Q: A tyrosine sits where a helix meets the strands of the Heliobacteriaceae ribonuclease P protein component, in a site ringed by lysines and arginines. This protein is the target: MLARHYRLRRNEDFQKVYKRGKSYGGQYVVLYRLQPRLPDIPSCRRFGFSVSSKVGKANVRNRVKRMLREICRRHGLRADDGSDIILIARSKIKGIPFRQVEQDVIKLFKRAKLGPGG

The starting design is a 92-residue helical minibinder: SEAEEDEREFRTALLQAEGALRQLIEAVAAGEPEDIRRLPEAMDFLEEVVGELGEISPAAAREFGAVARAFKAGDYDEARRRLDRLRRKHPQ

Computed backbone of the complex, before any changes:
């Protein structure tokens, strides 16, 4: 239930994050973060999701995307700093319970300075 | 369509491999201790993505593999030059 205005959707925007952003590797998820050029202007964070075909068929991949969206809804909406963020599901994520993936992402948010206080 | 999905998957894997290599090269250049500590994780992700590329395009996997080999050998200027050529070849 991550609202539409928090979603990174355009291919061009994904490309910018991959090309210019900093990556943070976790056990099940890799996080890319790109900070905005004009940080003084408040804007909402946007989240994109990438799930490789190695994770499974379409139904499995969609279930993983839904899980990652829910984690971002719970923990990623603490500041409107304008960051564009991509979460990449690693192949190791297959079959891993929500809580374990959630803890992995929480650690990534801390390393990427996406929590309260930056 | 199946062709559109394959192209999108290929483009995504290219961008992820490029980004992983860039982060590795920048980490060594900057020398920040936390970035250096994370090199094994970054290499692990790069190997995963290059493997995915190889399933789609063995040629692309060889190109990115050559950059990775130069990096592993400590030839960081060569790795950067090769990555710059790949970025120009795949600008999007």
């Amino acid at each position: 239930m991550l609202a539409r205005h928090y979603r990174l959707r355009r291919n061009e925007d994904f490309q910018k994050v991959y090309k210019r952003g900093k990556s943070y590797g976790g056990q099940y998820v890799v996080l890319y973060r790109l900070q905005p050029r004009l940080p003084d202007i408040p804007s909402c964070r946007r989240f994109g999701f990438s799930v490789s075909s190695k994770v499974g068929k379409a139904n499995v991949r969609n279930r993983v995307k839904r899980m990652l969206r829910e984690i971002c809804r719970r923990h990623g909406l603490r500041a409107d700093d304008g960051s564009d963020i991509i979460l990449i599901a690693r192949s190791k994520i297959k079959g891993i319970p929500f809580r374990q993936v959630e803890q992995d992402v929480i650690k990534l948010f801390k390393r990427a300075k996406l929590g309260p206080g930056g | 369509s199946e062709a559109e999905e394959d192209e999108r998957e290929f483009r995504t894997a290219l961008l992820q491999a490029e980004g992983a290599l860039r982060q590795l090269i920048e980490a060594v250049a900057a020398g920040e201790p936390e970035d250096i500590r994370r090199l094994p994780e970054a290499m692990d992700f790069l190997e995963e993505v290059v493997g995915e590329l190889g399933e789609i395009s063995p040629a692309a996997a060889r190109e990115f593999g050559a950059v990775a080999r130069a990096f592993k050998a400590g030839d960081y200027d060569e790795a950067r030059r090769r990555l710059d050529r790949l970025r120009r070849k795949h600008p999007q």

How are its mutants judged?

A: Each is compared with the incumbent, the best design so far. Every structure is predicted, and every binding outcome is computed from those structures rather than measured.

Q: On binder helix 1, Gln16 hydrogen-bonds to target Tyr18 and Ser50 and lies against Ile88, while Arg22 bonds to the target backbone at Tyr18, Lys19 and Gly21. What happens to binding with Gln16Arg and Arg22Asn?

A: It likely goes down sharply, and no reliable pose emerges. Arginine may be too long for the glutamine's niche, though this mutant cannot separate the two mutations.

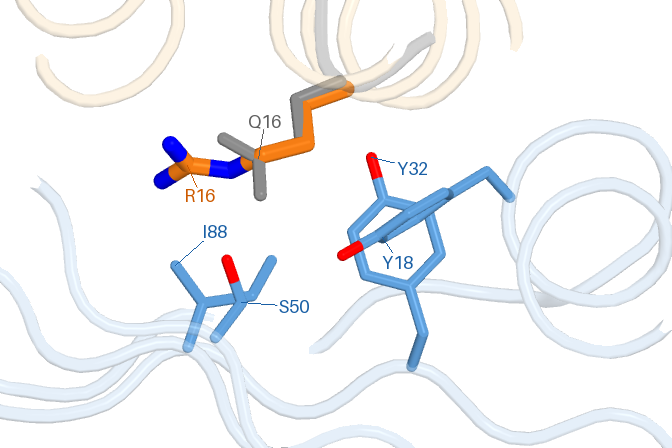
Gln16Arg overlaid on the earlier pose, with the old side chain gray, the new one orange, and target Tyr18, Tyr32, Ser50 and Ile88 blue. Here and below, any dashes link polar atoms that lie close in one sampled model; the discussion ignores those that don't recur across predictions.

Q: Binder Glu9, on helix 1, hydrogen-bonds to target Ser53. Is Glu9Tyr worse at binding than the incumbent?

A: Yes, it is predicted to be worse, and its placement becomes uncertain. An acid probably suits this basic surface better than a bulky neutral ring.

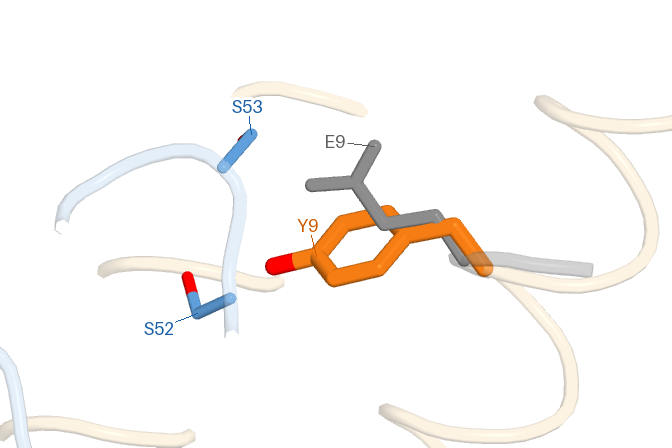
Glu9Tyr overlaid on the earlier pose, beside target Ser52 and Ser53.

Q: Ala42, on binder helix 2, has no consistent target contact. Does Ala42Asn raise, lower or preserve binding?

A: It raises predicted binding, making this mutant the incumbent. The asparagine grazes target Ser23 and Gly25, so its amide may offer that strand a polar partner where alanine falls short.

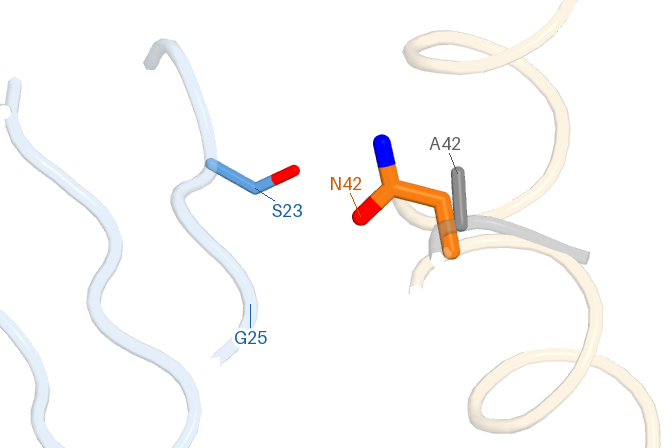
Ala42Asn with target Ser23 and Gly25.

Q: Phe45, also on binder helix 2, rests against target Val30 and Ile88. What happens with Phe45Leu?

A: Binding likely goes down. Leucine keeps only Val30, and binder Gln16 loses its bond to target Ser50, although binder Glu9 regains one to Ser53. The larger ring seems necessary to span both hydrophobic residues.

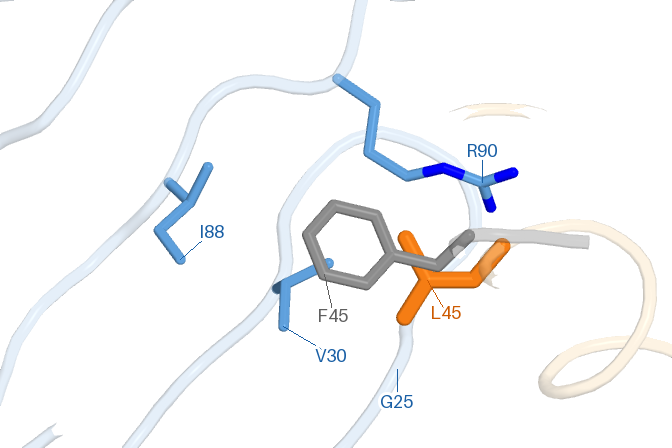
Phe45Leu with target Gly25, Val30, Ile88 and Arg90.

Q: Binder Glu9 now forms a salt bridge with target Arg61, binder Arg22 grips the target backbone, and binder Asp44 pairs with target Arg90 and Lys92. Is the Glu9Tyr, Arg22Gln, Asp44Gln mutant worse?

A: Yes, far worse in the prediction, with no dependable pose. Removing two acids that face basic residues is a plausible cause, but each mutation's share is unknown.

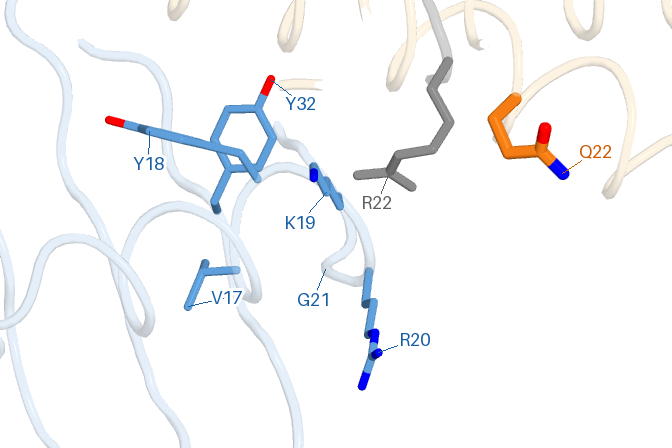
Arg22Gln with target Tyr18, Lys19, Arg20 and Gly21.

Q: Leu15, on binder helix 1, leans on Gln15 and Tyr18 of the target helix. Does Leu15Ile raise, lower or preserve binding?

A: It lowers modelled binding. Isoleucine touches the same residues, so the contacts leave this unexplained. Branching nearer the backbone may fit less comfortably.

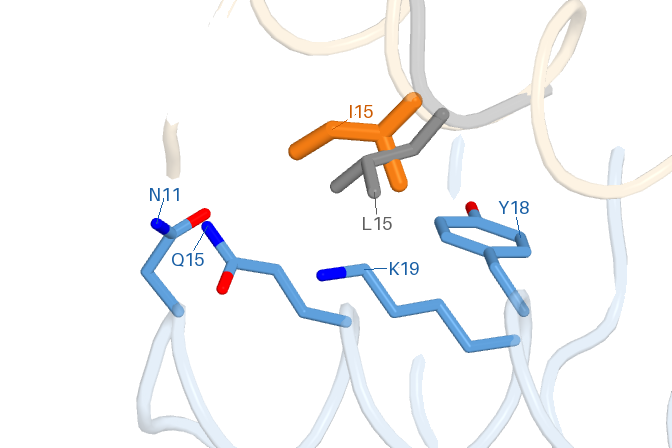
Leu15Ile with target Asn11, Gln15, Tyr18 and Lys19.

Q: Arg11, on binder helix 1, has no lasting target partner. What happens with Arg11Met?

A: Binding likely stays put, so the incumbent stands. Methionine skims target Gln15, while binder Phe45 gains contact with target Arg90 and binder Arg22 leaves target Arg20. Position 11 appears peripheral.

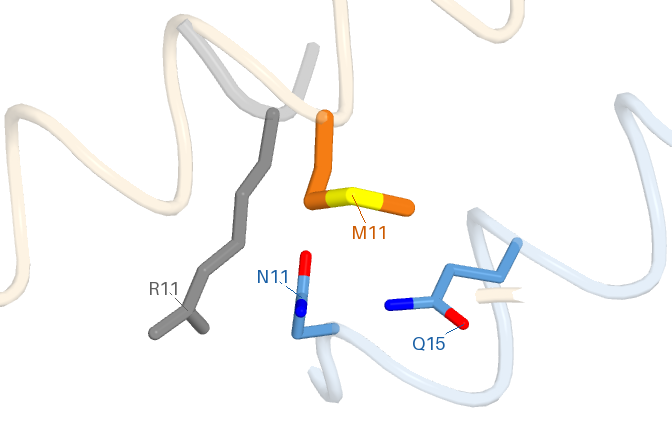
Arg11Met with target Asn11 and Gln15.

Q: Gln23, on binder helix 1, bonds to the backbone of target Gly21 and Ser23 and lies against Lys22. The binder's terminal Gln92 brushes target Gln15 and Lys19. Is the Gln23Asn, Gln92Asn mutant worse?

A: No, it is predicted to be far better and becomes the incumbent. Asn23 keeps those contacts and adds a hydrogen bond to target Ser23, while Asn92 still only brushes its neighbours. Binder Arg38 now meets target Lys22, and binder Asn42 bonds to the backbone of target Gly25. The shorter amide at 23 may seat the binder closer to the strand, though neither mutation is tested alone.

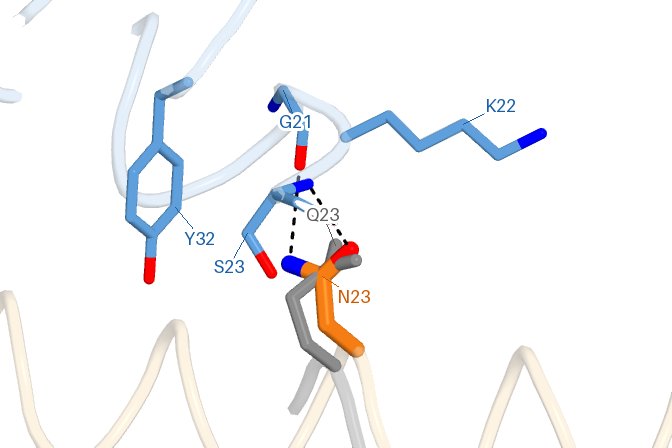
Gln23Asn with target Gly21, Lys22, Ser23 and Tyr32.

Q: Gly65, on binder helix 3, lies off the interface. Does Gly65Gln raise, lower or preserve binding?

A: It is expected to preserve it, and is not kept. Glutamine finds no target partner either, which probably explains the indifference.

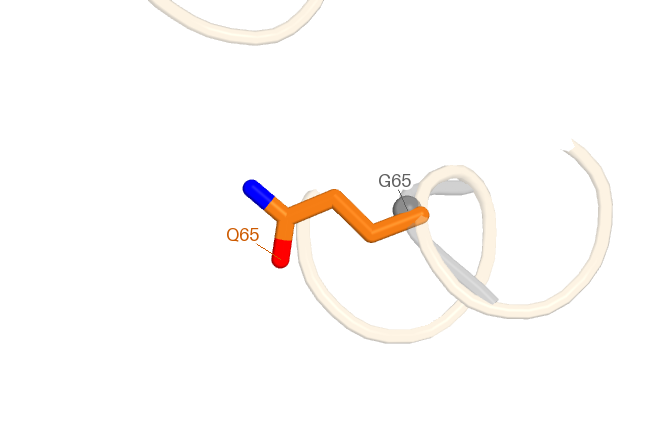
Gly65Gln, with no target residue close enough to draw.

Q: Binder Leu14 and Ala30, on helix 1, and Leu39, on helix 2, also lack regular target contacts. What happens with Leu14Arg, Ala30Ser and Leu39Ile?

A: Binding likely goes up, and all three carry forward. None engages the target, but the backbone of binder Gln16 gains a hydrogen bond to target Tyr32, and binder Asn42 settles against target Ser23. The helices may shift subtly, though no single mutation can take the credit.

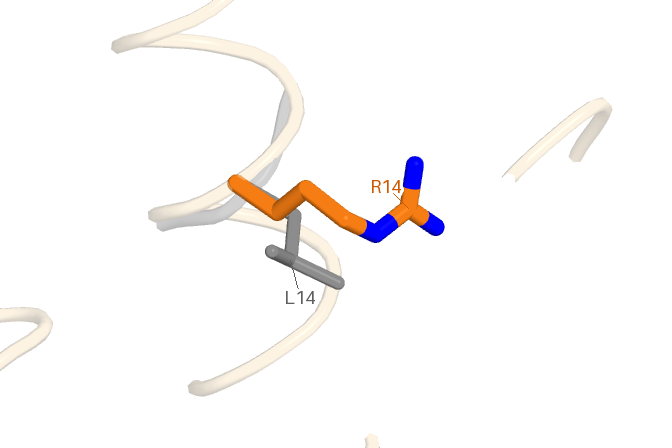
Leu14Arg, with no target residue close enough to draw.

Q: Binder Arg22 still bonds to the backbone of target Tyr18, Lys19 and Gly21, and lies along Lys19 and Arg20. Is Arg22Asn alone worse than the incumbent?

A: No, it is computed to be equivalent, and Arg22 stays. Asparagine only grazes target Lys19, but binder Arg87 picks up a bond to that residue's backbone, perhaps compensating. This points to Gln16Arg as the trouble in the earlier pair, although the background differs.

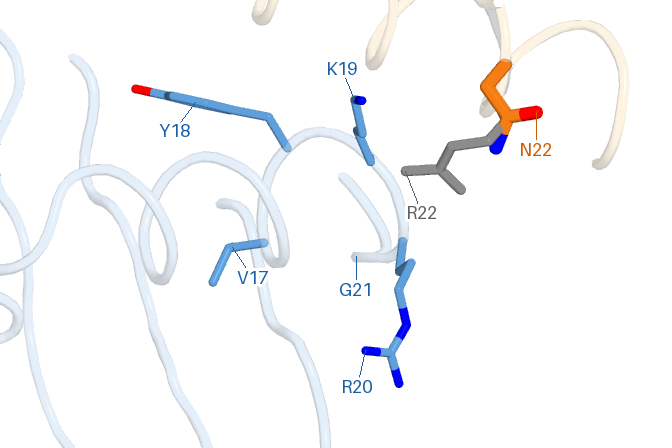
Arg22Asn with target Val17 through Gly21.

Q: Three binder residues make glancing contacts: Arg11 with target Asn11 and Gln15, Thr12 with target Tyr18 and Ser50, and Arg87, on helix 4, with target Lys19. Do Arg11Gln, Thr12Val and Arg87Met together raise, lower or preserve binding?

A: They preserve predicted binding, leaving the incumbent in place. Valine keeps the light contacts of the similarly shaped threonine, and the other two lose theirs. These fringe contacts seem to contribute little.

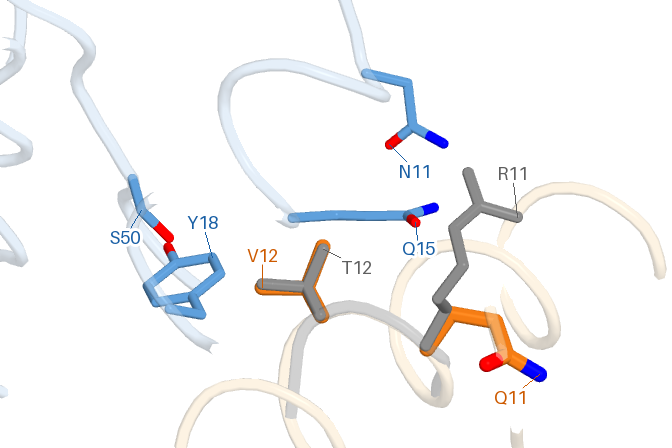
Thr12Val and Arg11Gln with target Asn11, Gln15, Tyr18 and Ser50.

Q: Gly19, on binder helix 1, just reaches target Tyr18 and Tyr32, and binder Asn42 bonds to both backbone and side chain of target Ser23. What happens with Gly19Pro and Asn42Glu?

A: Binding likely drops steeply. The binder takes a different pose, with Pro19 against target Ser23, Tyr24, Gly25 and Val30, and Glu42 without a stable partner. Proline may distort the helix, and glutamate's side chain cannot donate hydrogen bonds as the amide does. Either could be responsible.

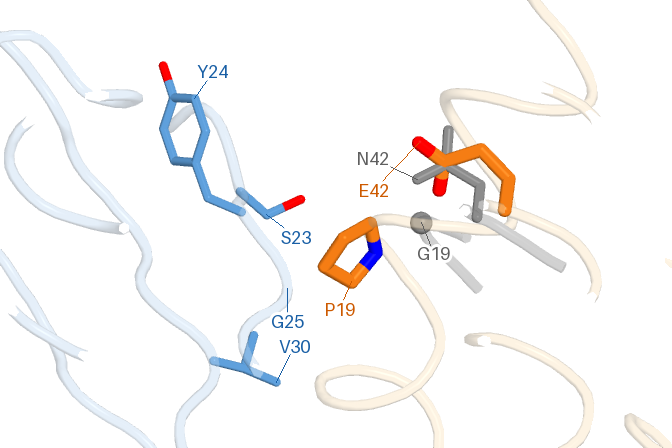
Gly19Pro and Asn42Glu with target Ser23, Tyr24, Gly25 and Val30, the old binder overlaid on the new pose.

Q: Binder Leu15 covers target Gln15, Tyr18 and Lys19, binder Gln16 bonds to target Tyr18 and Ser50, and Glu34, on binder helix 2, pairs with target Lys113. Is the Leu15Asn, Gln16Val, Glu34Tyr mutant worse?

A: Yes, its modelled binding is far worse. Asn15 hydrogen-bonds to target Gln15 and Lys19 but leaves Tyr18. Val16 keeps its packing without the side-chain hydrogen bonds, and Tyr34 trades the salt bridge for contact with target Arg111. Binder Arg11 and Thr12 gain contacts, while Arg22, Asn42 and Pro91 each lose one. The losses around target Tyr18 plausibly outweigh the new bonds, though the mutations are not separated.

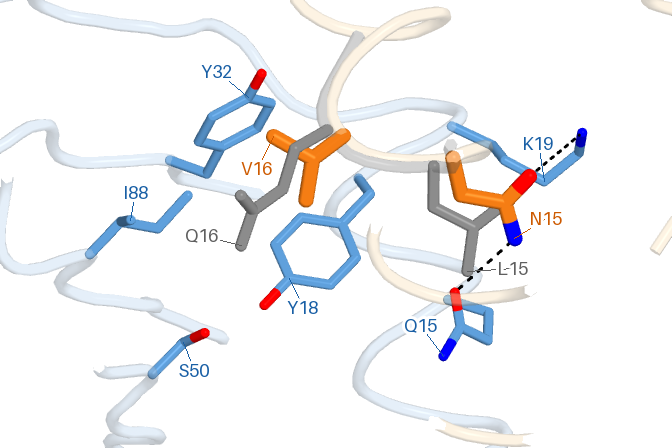
Gln16Val and Leu15Asn with target Gln15, Tyr18, Lys19, Ser50 and Ile88.

Q: Binder Gly19 sits by the two target tyrosines, Asn42 holds target Ser23, and Asn92 skims target Gln15 and Lys19. Do Gly19Leu, Asn42Ser and Asn92His raise, lower or preserve binding?

A: They lower predicted binding greatly, and no trustworthy pose remains. Leucine may crowd the tyrosines, and serine may be too short to reach the strand, but these are guesses about a combined change.

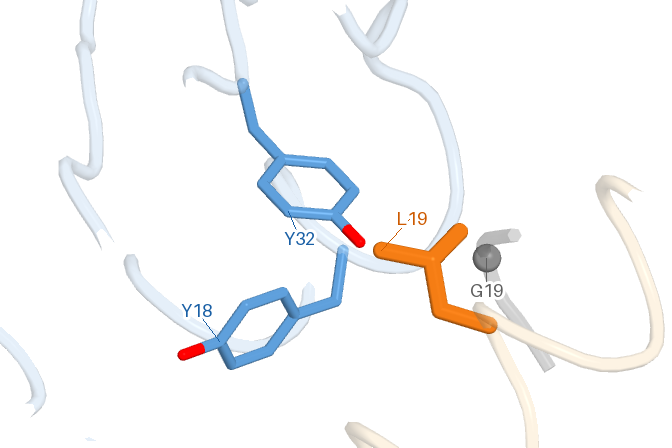
Gly19Leu with target Tyr18 and Tyr32.

Q: Binder Ile25, on helix 1, and Val50, on helix 2, make no persistent target contact. What happens with Ile25Val and Val50Ile?

A: Binding likely stays put, and neither is adopted. Both remain off the interface, where such conservative swaps are presumably easy to absorb.

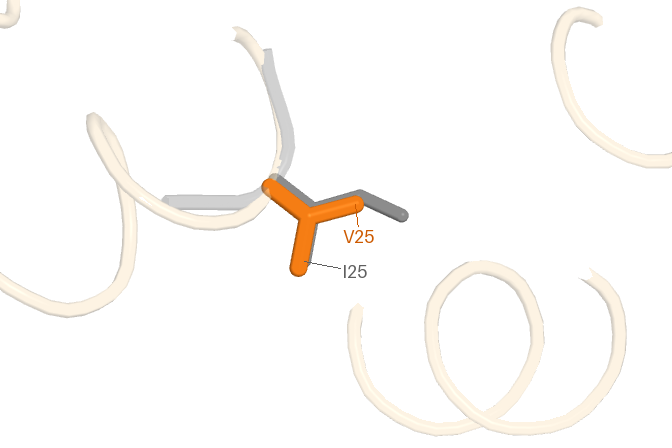
Ile25Val, with no target residue close enough to draw.

Q: Glu48, on binder helix 2, forms a salt bridge with target Arg90 and bonds to the backbone and side chain of Ser91. Is Glu48Gln worse than the incumbent?

A: Yes, it is predicted to be far worse. Glutamine still touches and hydrogen-bonds to Arg90, but the salt bridge and both Ser91 bonds disappear. Since size hardly changes, the charged carboxylate appears to be what matters.

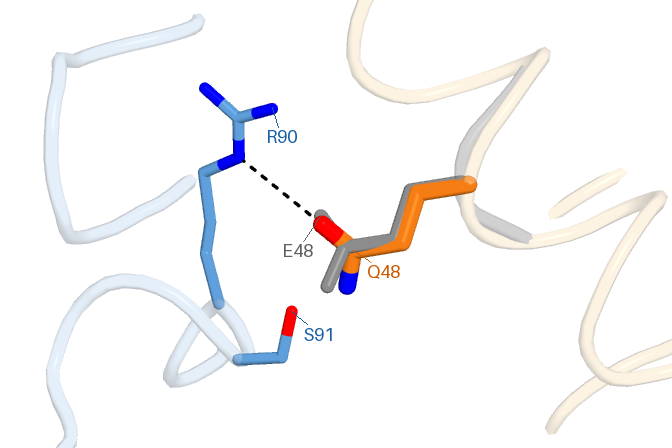
Glu48Gln with target Arg90 and Ser91.

Q: Which design comes out best overall?

A: The incumbent carrying Leu14Arg, Gln23Asn, Ala30Ser, Leu39Ile, Ala42Asn and Gln92Asn is predicted to bind far better than the start, with a confidently modelled interface. Its sequence is: SEAEEDEREFRTARLQAEGALRNLIEAVASGEPEDIRRIPENMDFLEEVVGELGEISPAAAREFGAVARAFKAGDYDEARRRLDRLRRKHPN

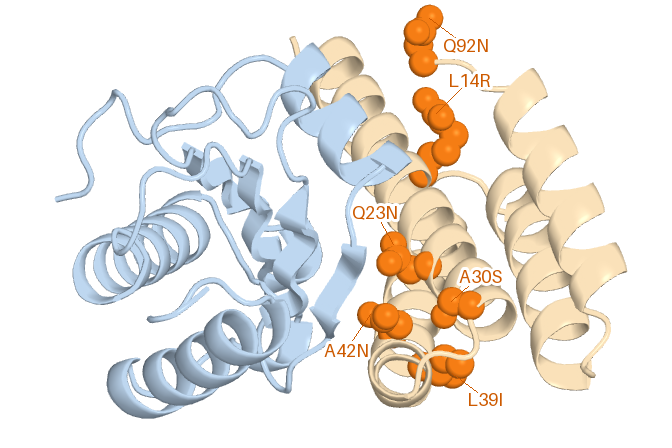
The final complex, with the target pale blue, the binder pale orange and side chains that differ from the start as orange spheres.

Q: What does this target want from a binder?

A: The predictions favor acids facing its basic residues, most clearly binder Glu48 against target Arg90 and Ser91, along with binder Glu9. Binder Glu34, Asp35, Glu41, Asp44 and Glu55 add salt bridges whose individual worth is untested.

At the centre, they favor an aromatic Phe45 across target Val30 and Ile88, Leu15 against the target helix, and Gln16 bonding to target Tyr18 and Ser50. Short amides at binder positions 23 and 42 suit the strand around target Ser23. Position 19 is probably best left as glycine, although the evidence at 16, 19 and 23 comes only from combined mutations.

The changes to avoid are neutralizing binder Glu48, putting tyrosine at 9, shrinking Phe45 to leucine and replacing Leu15 with isoleucine. Binder positions 11, 12, 25, 50, 65 and 87 appear more forgiving, and 22 tolerates asparagine in the final design.